The site on gas vesicle protein F (GvpF) of Haloferax mediterranei mixes acidic, basic and nonpolar side chains across helices, strands and loops. A binder must fit this uneven surface and repay the cost of stripping water from it. The binder here is an antibody Fv, altered by script-chosen substitutions, with each mutant built on the running best. All structures and effects on binding are a prediction model's estimates, and none is measured.

Target: MSDNLYTYGVIEQEDIELEIDGVAGAERVYTVDYRTLSAVVSDIDTTDPERTDEDVQVHNTVLQHVLEYDGGRTVVPMSFGMAFKNGRTLKGVMRGARRALRSALNDIEGTVELGVKIITSSEGGVSHDAIRADIGDRLSELSINETENDLFSDRLVVNKSYLVARDRRDDFDAAIDTIEEEYGDELTVQYTGPWAPYNFVDIHIGADQQRGR

Starting Fv: VH: EVQLVESGGGLVKPGGSLRLSCAASGFTFSSYAMSWVRQTPEKRLEWVATISSGGSYTYFPDSVQGRFTISRDNAKNSLYLQMNSLRAEDTAVYYCARQKYYDFWSGYRAFDIWGQGTTVTVSS VL: DIVMTQTPLSLSVTPGQPASISCKSSQSLYHSDGETYLNWYLQKPGQSPQLLIYYVSNRFSGVPDRFSGSGSGTDFTLKISRVEAEDVGVYYCMQGIHLPYTFGGGTKVEIK

Computed backbone of the complex, before any changes:
């Protein structure tokens, strides 16, 4: 029987226990406290979990659930695969990263990340710049920050991540719905989230702390 | 049998221009985003330019923005890099690179096929 | 720009022994689409770079299974379980999450 802990993210200290699916077949997600912080974890039989598409989805689903559970909270997400030998090792990593975790929690307080990708029904053309400008203006007004991602296909006209305050989320959802109605079959929108703000935190927690695994 | 073959490198003075070409064969060229990546004399790899599969979107780092232009002719299976206002720091081996397709949403973020490179030397 | 830091700068390995190369990014390479955009390339002496591992742990076609990638977030590792003479060269990591795409400084692997 191992004491290994798989870590999903860090929140303000709070006791949480959820009977939901976790990485590597875990059936319970709970918190381990370190001072004013809590790590969101599940039990795991290894410190080197296999990265499968299924478990990456489970990892993101757990973070999404914690983000929204019981009125929601601020979540600093950890990357997939952060597993520790025991609670003492995990707490040691949290101790070493305490200031960075605190700063990240402050920077993203009360926010979520939303992803927007938009595909046109036709390749290129003069209207793509106008569509990008129109949609960009409408969504940027509703967000705190955004990150533009690459456009590799001539049909992909928007590929952005948005940092959105929770109290503006309904407005953002409505803007997406309005865009879909106005453009009809000319566009296909992939709208994802809410996510813990992966693309808006600057935290370097990982391999150095995992060397003791 | 997938091949990328660069040409057009040479010696040029600062402020000069060169046009690099890349001939593609063995795959459906128009289905892939394409890039130029250069390797400096210090052996550092630097991304230089990307062009979308149909040619509508181009991207450059700040170091070459406004001086370099990337283009493609899908009918001729050819990729081009026009380099203007060349500087000593542009001296490098220039590679044509195909961006790997993984899937529609997350593909094109790695370079799976590289040419043999063409050398550009910018010197007085 | 995302800074990619590789360690060690060089590695001298007895044939048949394992090797491990570290790559650390200045920002998370995990995207909200569920993928992590960290790639590994090998440049053998006198050759152009070749893709080894894409998106952390996926071996590119034809890459032997003695190569494996792992890691998450900002910290990544390339392992060679048993180094062979043909594995000599410079190994580069690269992030593909945000423009400008950036490479690590390289790790030279040599045989003792």
């Amino acid at each position: 029987m191992s004491d290994n802990l798989y870590t999903y993210g860090v929140i303000e200290q709070e006791d949480i226990e959820l009977e939901i699916d976790g990485v590597a077949g875990a059936e319970r997600v709970y918190t381990v406290d370190y001072r004013t912080l809590s790590a969101v974890v599940s039990d795991i039989d290894t410190t080197d979990p296999e990265r499968t598409d299924e478990d990456v989805q489970v990892h993101n689903t757990v973070l999404q659930h914690v983000l929204e559970y019981d009125g929601g909270r601020t979540v600093v997400p950890m990357s997939f695969g952060m597993a520790f030998k025991n609670g003492r090792t995990l707490k040691g990593v949290m101790r070493g990263a305490r200031r960075a975790l605190r700063s990240a929690l402050n920077d993203i307080e009360g926010t979520v990340e939303l992803g927007v990708k938009i595909i046109t029904s036709s390749e290129g053309g003069v209207s793509h710049d106008a569509i990008r400008a129109d949609i960009g203006d409408r969504l940027s007004e509703l967000s705190i920050n955004e990150t533009e991602n690459d456009l590799f296909s001539d049909r992909l006209v928007v590929n952005k991540s948005y940092l959105v305050a929770r109290d503006r989320r309904d407005d953002f959802d409505a803007a997406i719905d309005t865009i879909e109605e106005e453009y009809g079959d000319e566009l296909t929108v992939q709208y994802t989230g809410p996510w813990a703000p992966y693309n808006f935190v600057d935290i370097h927690i990982g391999a150095d702390q995992q060397r003791g695994r | 049998e997938v091949q990328l073959v660069e040409s057009g490198g040479g010696l040029v003075k600062p402020g000069g221009s060169l046009r690099l070409s890349c001939a593609a064969s063995g795959f459906t060229f128009s289905s892939y985003a394409m890039s130029w990546v250069r390797q400096t004399p210090e052996k550092r790899l630097e991304w230089v330019a990307t062009i979308s599969s149909g040619g509508s979107y181009t991207y450059f780092p700040d170091s070459v923005q406004g001086r370099f232009t990337i283009s493609r002719d899908n009918a001729k299976n050819s990729l081009y890099l026009q380099m203007n206002s060349l500087r000593a720091e542009d001296t490098a081996v220039y590679y044509c690179a195909r961006q790997k397709y993984y899937d529609f949403w997350s593909g094109y973020r790695a370079f799976d096929i590289w040419g043999q490179g063409t050398t550009v030397t910018v010197s007085s | 720009d995302i800074v990619m830091t590789q360690t060690p700068l060089s590695l001298s390995v007895t044939p048949g022994q394992p090797a491990s190369i570290s790559c650390k990014s200045s920002q998370s390479l995990y995207h909200s689409d569920g993928e992590t955009y960290l790639n590994w390339y090998l440049q053998k002496p006198g050759q152009s770079p070749q893709l080894l591992i894409y998106y952390v742990s996926n071996r590119f076609s034809g890459v032997p299974d003695r190569f494996s990638g792992s890691g998450s977030g900002t910290d990544f590792t390339l392992k060679i379980s048993r180094v062979e003479a043909e594995d000599v060269g410079v190994y580069y990591c690269m992030q593909g999450i945000h423009l400008p795409y950036t490479f690590g400084g390289g790790t030279k692997v040599e045989i003792k």

Numbering is sequential along each chain. Binder residues are marked VH or VL, and all others belong to the target. The starting Fv, the initial running best, has no reliable modelled placement on GvpF.

Computed against the running best, VL S28R + D33Y + L99R is flat for binding. The mutant adds positive charge to CDR-L1 and CDR-L3 and trades a carboxylate for an aromatic ring. Its placement is just as uncertain, so no contacts can be assigned, and it is set aside.

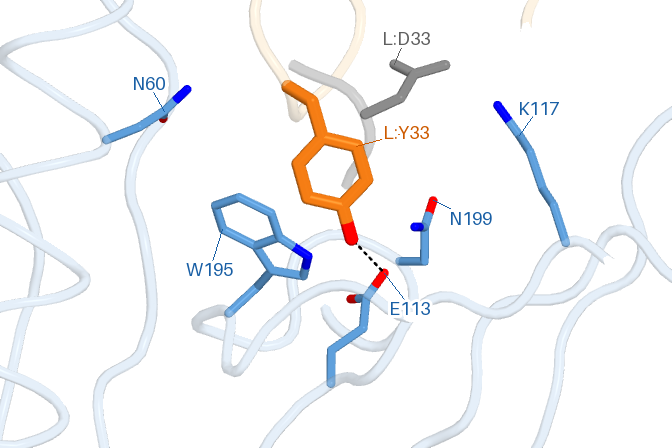
VL D33Y near target Asn60, Glu113 and Trp195, with the old side chain gray, the new one orange and target residues blue. Only one of the repeated predictions is pictured each time, with dashes for its possible hydrogen bonds; the text goes by what most predictions agree on, which may be fewer bonds.

With VH Y59L, the Fv is predicted to bind just as poorly. Leucine removes a ring and a hydroxyl from CDR-H2, but neither version docks convincingly, and tyrosine stays.

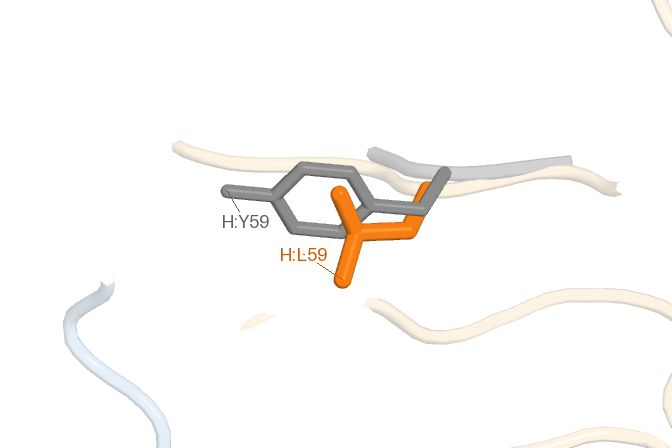
VH Y59L, with the old binder laid onto the new pose and no target residue close enough to draw.

In the VL Y30L + D33Y + Y55E mutant, modelled binding is as poor as in the running best. Rearranging aromatic and acidic groups across CDR-L1 and CDR-L2 yields no trustworthy interface, and nothing is kept.

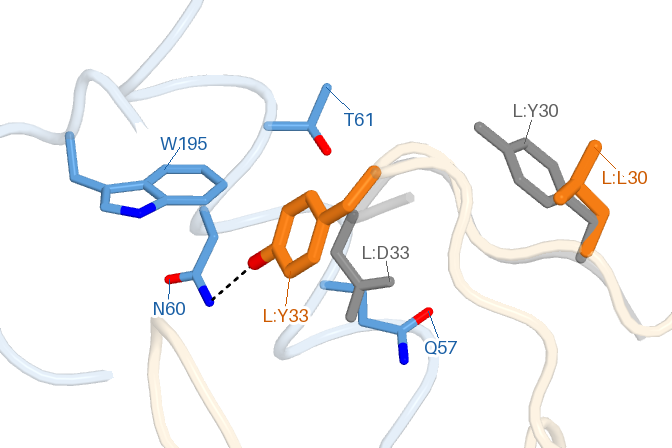
VL Y30L + D33Y near target Gln57, Asn60, Thr61 and Trp195, with the old binder superposed.

The predicted affinity of VH Q99H + VL D33Y comes out even with the running best. New rings in CDR-H3 and CDR-L1 leave the orientation unresolved, and the starting Fv stands.

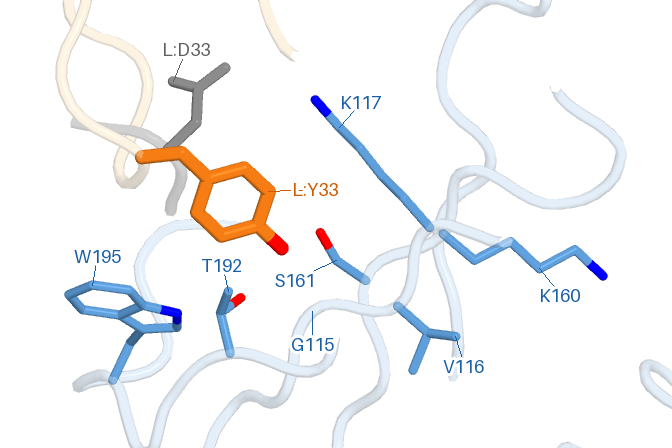
VL D33Y near target Lys117, Ser161, Thr192 and Trp195.

Computed alone, VL L99R is flat for binding. It nevertheless becomes the running best, so the CDR-L3 arginine is carried forward without evidence of a gain or a dependable set of contacts.

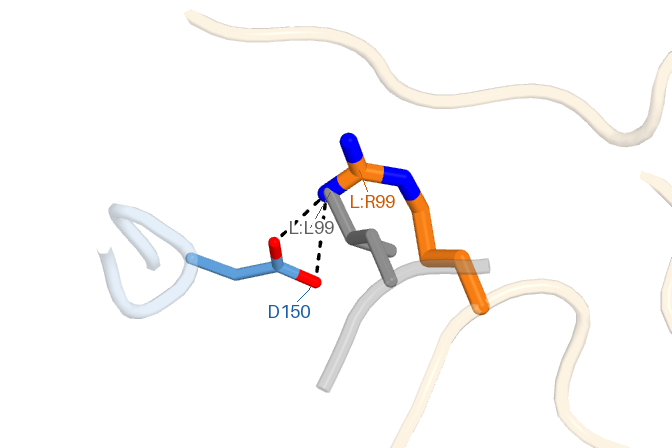
VL L99R beside target Asp150.

With VL S32R + D33Y + R99L, the Fv is expected to bind no better. In effect the arginine moves from CDR-L3 to CDR-L1, beside a new tyrosine. Docking remains doubtful, and the mutant is dropped.

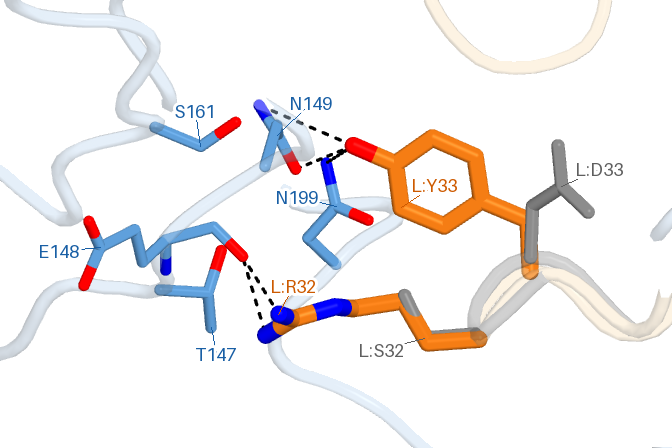
VL S32R + D33Y near target Glu148, Asn149, Ser161 and Asn199, with the old binder superposed.

In the VL H31S mutant, predicted binding is as poor as in the running best. Shrinking this CDR-L1 side chain gives no interpretable interface, and histidine is retained.

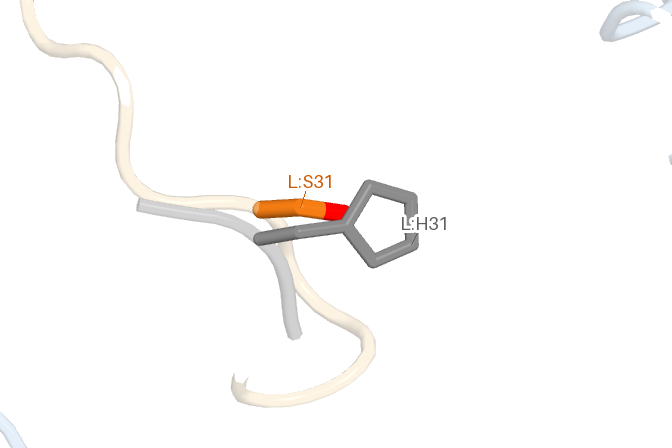
VL H31S, with the old binder superposed and no target residue close enough to draw.

The computed affinity of VL E35K + Y55E + R99L comes out even. Charge changes in all three VL loops fail to settle the Fv on the target, so the running best still carries only VL L99R.

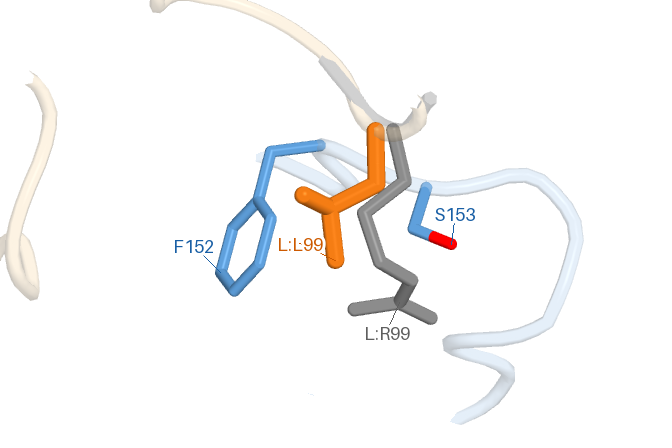
VL R99L near target Phe152 and Ser153, with the old binder superposed.

Computed against the running best, VH S31K + VH Q99H + VL G34N is positive for binding, and all three substitutions are kept. The Fv now has a defined placement. VH His99 in CDR-H3 rests against Phe152, VL Asn34 in CDR-L1 hydrogen-bonds to Asn60, and VH Lys31 in CDR-H1 makes no consistent contact. An imidazole suits an aromatic neighbour, and an amide offers side-chain hydrogen bonds that glycine cannot, so both plausibly help. Neither is isolated, however, and VH Q99H brings no gain in its earlier pairing with VL D33Y.

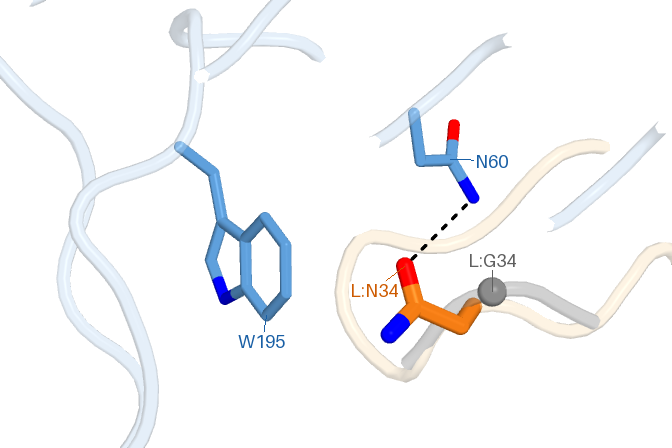
VL G34N near target Asn60 and Trp195, with the old binder superposed.

With VL S28R + T36N, the Fv is predicted to bind about as tightly, and the pair is not kept. In CDR-L1, VL Ser28 only grazes Ser79, Tyr198 and His204, whereas arginine lies against Ser79 and Tyr198 and hydrogen-bonds to the Tyr198 backbone. VL Asn36 still touches Arg51 but loses the threonine's hydrogen bond to it. Gain and loss may cancel, although contacts around Asp154 also shift.

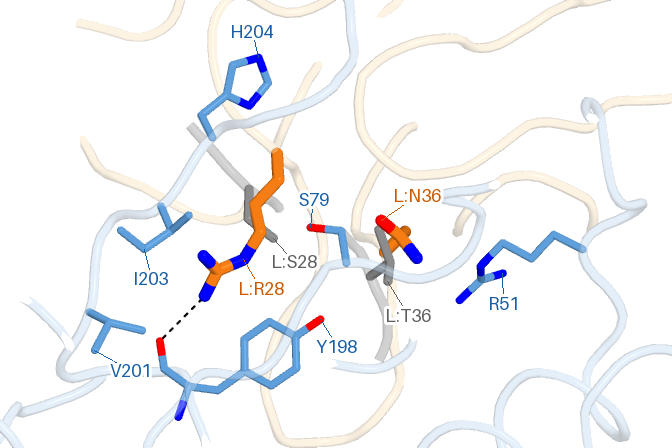
VL S28R + T36N among target Arg51, Ser79, Tyr198 and His204.

In the VH Y102F + VL T36D mutant, modelled binding is stronger, making it the running best. VL Asp36 replaces the threonine's hydrogen bond to Arg51 with a salt bridge. Because the similarly sized but neutral asparagine forms no such bridge, charge pairing is a reasonable explanation. Credit remains shared: neither ring at VH position 102 contacts the target consistently here, but VH Ser53 gains hydrogen bonds to Asp154 and VH Trp105 meets Ile118.

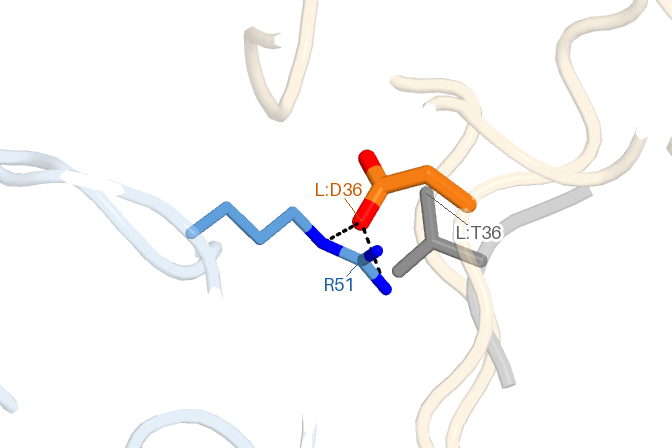
VL T36D beside target Arg51.

The predicted affinity of VH G107D + VL S28R + VL D33Y comes out ahead, and the set is carried forward. VL Asp33 has no lasting contact, whereas tyrosine sits against Asn60, Trp195 and Tyr198, with its backbone hydrogen-bonded to Asn60. VL Arg28 exchanges the serine's contacts with Ser79 and His204 for a hydrogen bond to the Ile203 backbone. In CDR-H3, VH Gly107 merely brushes Phe152, while aspartate hydrogen-bonds to Asn159. Some contacts are lost, including the hydrogen bond from VL Tyr30 to Asn60. Covering the aromatic patch may contribute, but both VL substitutions also occur in flat mutants, so any benefit from them presumably depends on context.

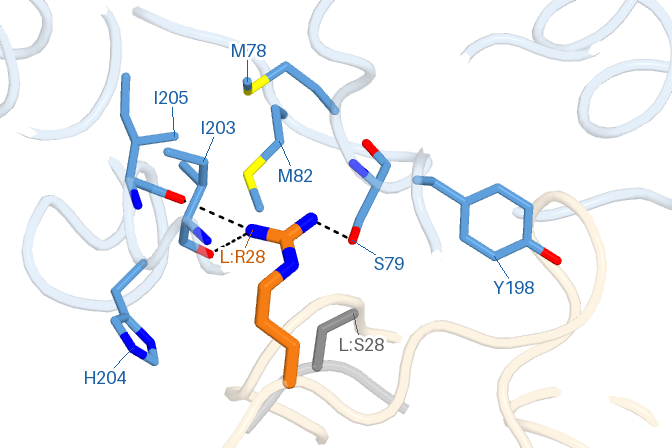
VL S28R among target Ser79, Tyr198, Ile203 and His204.

Computed against the running best, VH Y108V is roughly flat for binding and is discarded. Tyrosine and valine both skim Phe152, which suggests that this CDR-H3 ring contributes little. Elsewhere, VH Tyr57 gains contact with Arg132 while VL Asp36 loses its salt bridge.

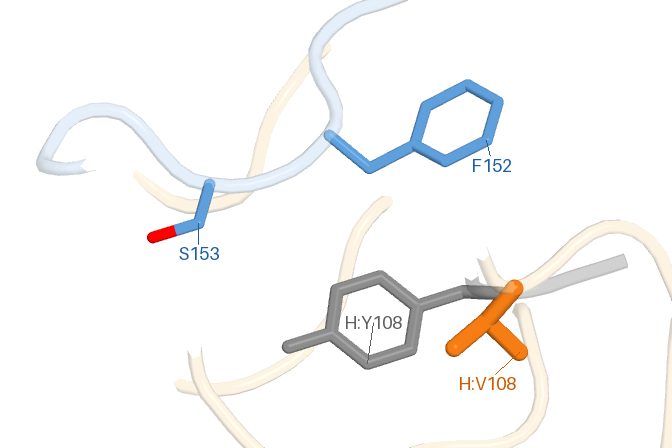
VH Y108V near target Phe152 and Ser153.

With VH I113V, the Fv is expected to bind about as tightly, and the running best is unchanged. Neither side chain at this CDR-H3 position engages the target. VL Ser32 and VL Tyr33 gain hydrogen bonds and VH Asp107 loses its bond to Asn159, shifts that the missing methylene does not directly explain.

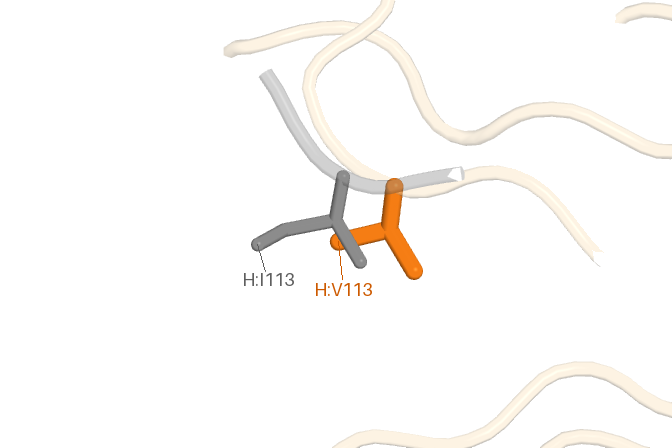
VH I113V, with no target residue close enough to draw.

In the VH S35H + VH I113V + VL N58K mutant, predicted binding is stronger than in the running best, which it replaces. VH Ser35 in CDR-H1 has no regular partner, but histidine reaches Phe152. In CDR-L2, VL Asn58 scarcely meets Asp53, whereas the longer, cationic lysine forms a salt bridge with it. VH I113V is flat alone, so these two are the likelier contributors, in unknown proportion. Meanwhile the VH Phe104 backbone gains a hydrogen bond to Lys117, VH Trp105 leaves Lys117 and Thr188, and VH Asp107 releases Asn159.

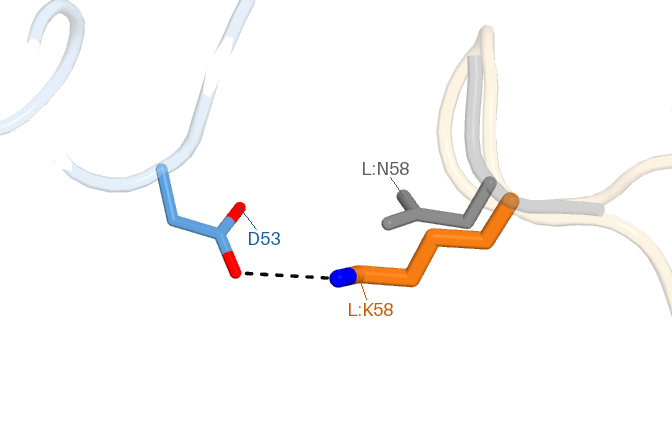
VL N58K beside target Asp53.

This mutant is the overall best, with a confidently modelled interface and far better predicted binding than the start. It carries VH S31K + S35H + Q99H + Y102F + G107D + I113V and VL S28R + D33Y + G34N + T36D + N58K + L99R.

Final Fv: VH: EVQLVESGGGLVKPGGSLRLSCAASGFTFSKYAMHWVRQTPEKRLEWVATISSGGSYTYFPDSVQGRFTISRDNAKNSLYLQMNSLRAEDTAVYYCARHKYFDFWSDYRAFDVWGQGTTVTVSS VL: DIVMTQTPLSLSVTPGQPASISCKSSQRLYHSYNEDYLNWYLQKPGQSPQLLIYYVSKRFSGVPDRFSGSGSGTDFTLKISRVEAEDVGVYYCMQGIHRPYTFGGGTKVEIK

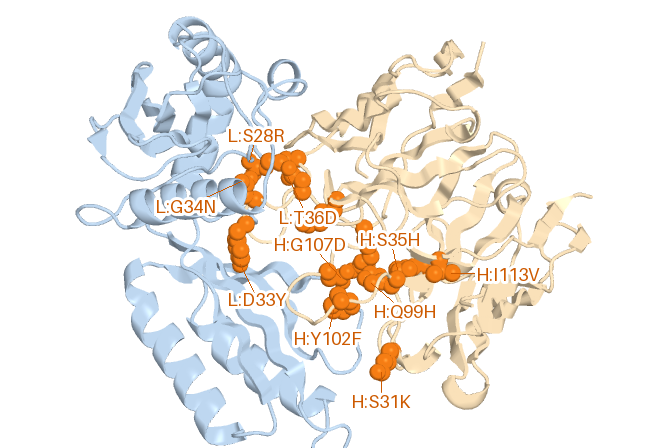
The whole final complex, with the target pale blue, the binder pale orange and side chains that differ from the start as orange spheres.

The predictions favor a binder that encloses target Phe152, here with the rings of VH His35, VH His99 and VH Phe102, supported by VH Ala33, VH Thr50 and VH Arg109. Nearby Asp154 takes hydrogen bonds from the small serines and glycines at VH positions 52 to 56. Aromatic side chains cover the flanks: VH Tyr57 and VH Tyr59 around Leu151, and VH Phe104 against Ile119 and Leu156.

In VL, they favor locally matched charges: an acid at position 36 for Arg51, a base at 58 for Asp53 and a base at 99 for Asp150, although that last substitution alone gives no gain. They also favor a tyrosine at VL 33 against Glu113 and Trp195, an amide at VL 34 for His59 and the Phe80 backbone, and a long hydrogen-bond donor at VL 28 for the backbones of Pro77 and Ile203.

No mutant is predicted to be plainly worse, so the cautions are modest. The models give no reason to use a neutral amide opposite Arg51, to trim peripheral CDR-H3 side chains on their own, or to rely on shuffling VL charges in an Fv that lacks a settled placement. Flat outcomes in that unsettled state also do not make a residue dispensable: VH Tyr59, VL Tyr30 and VL His31 all contact the target in the final model.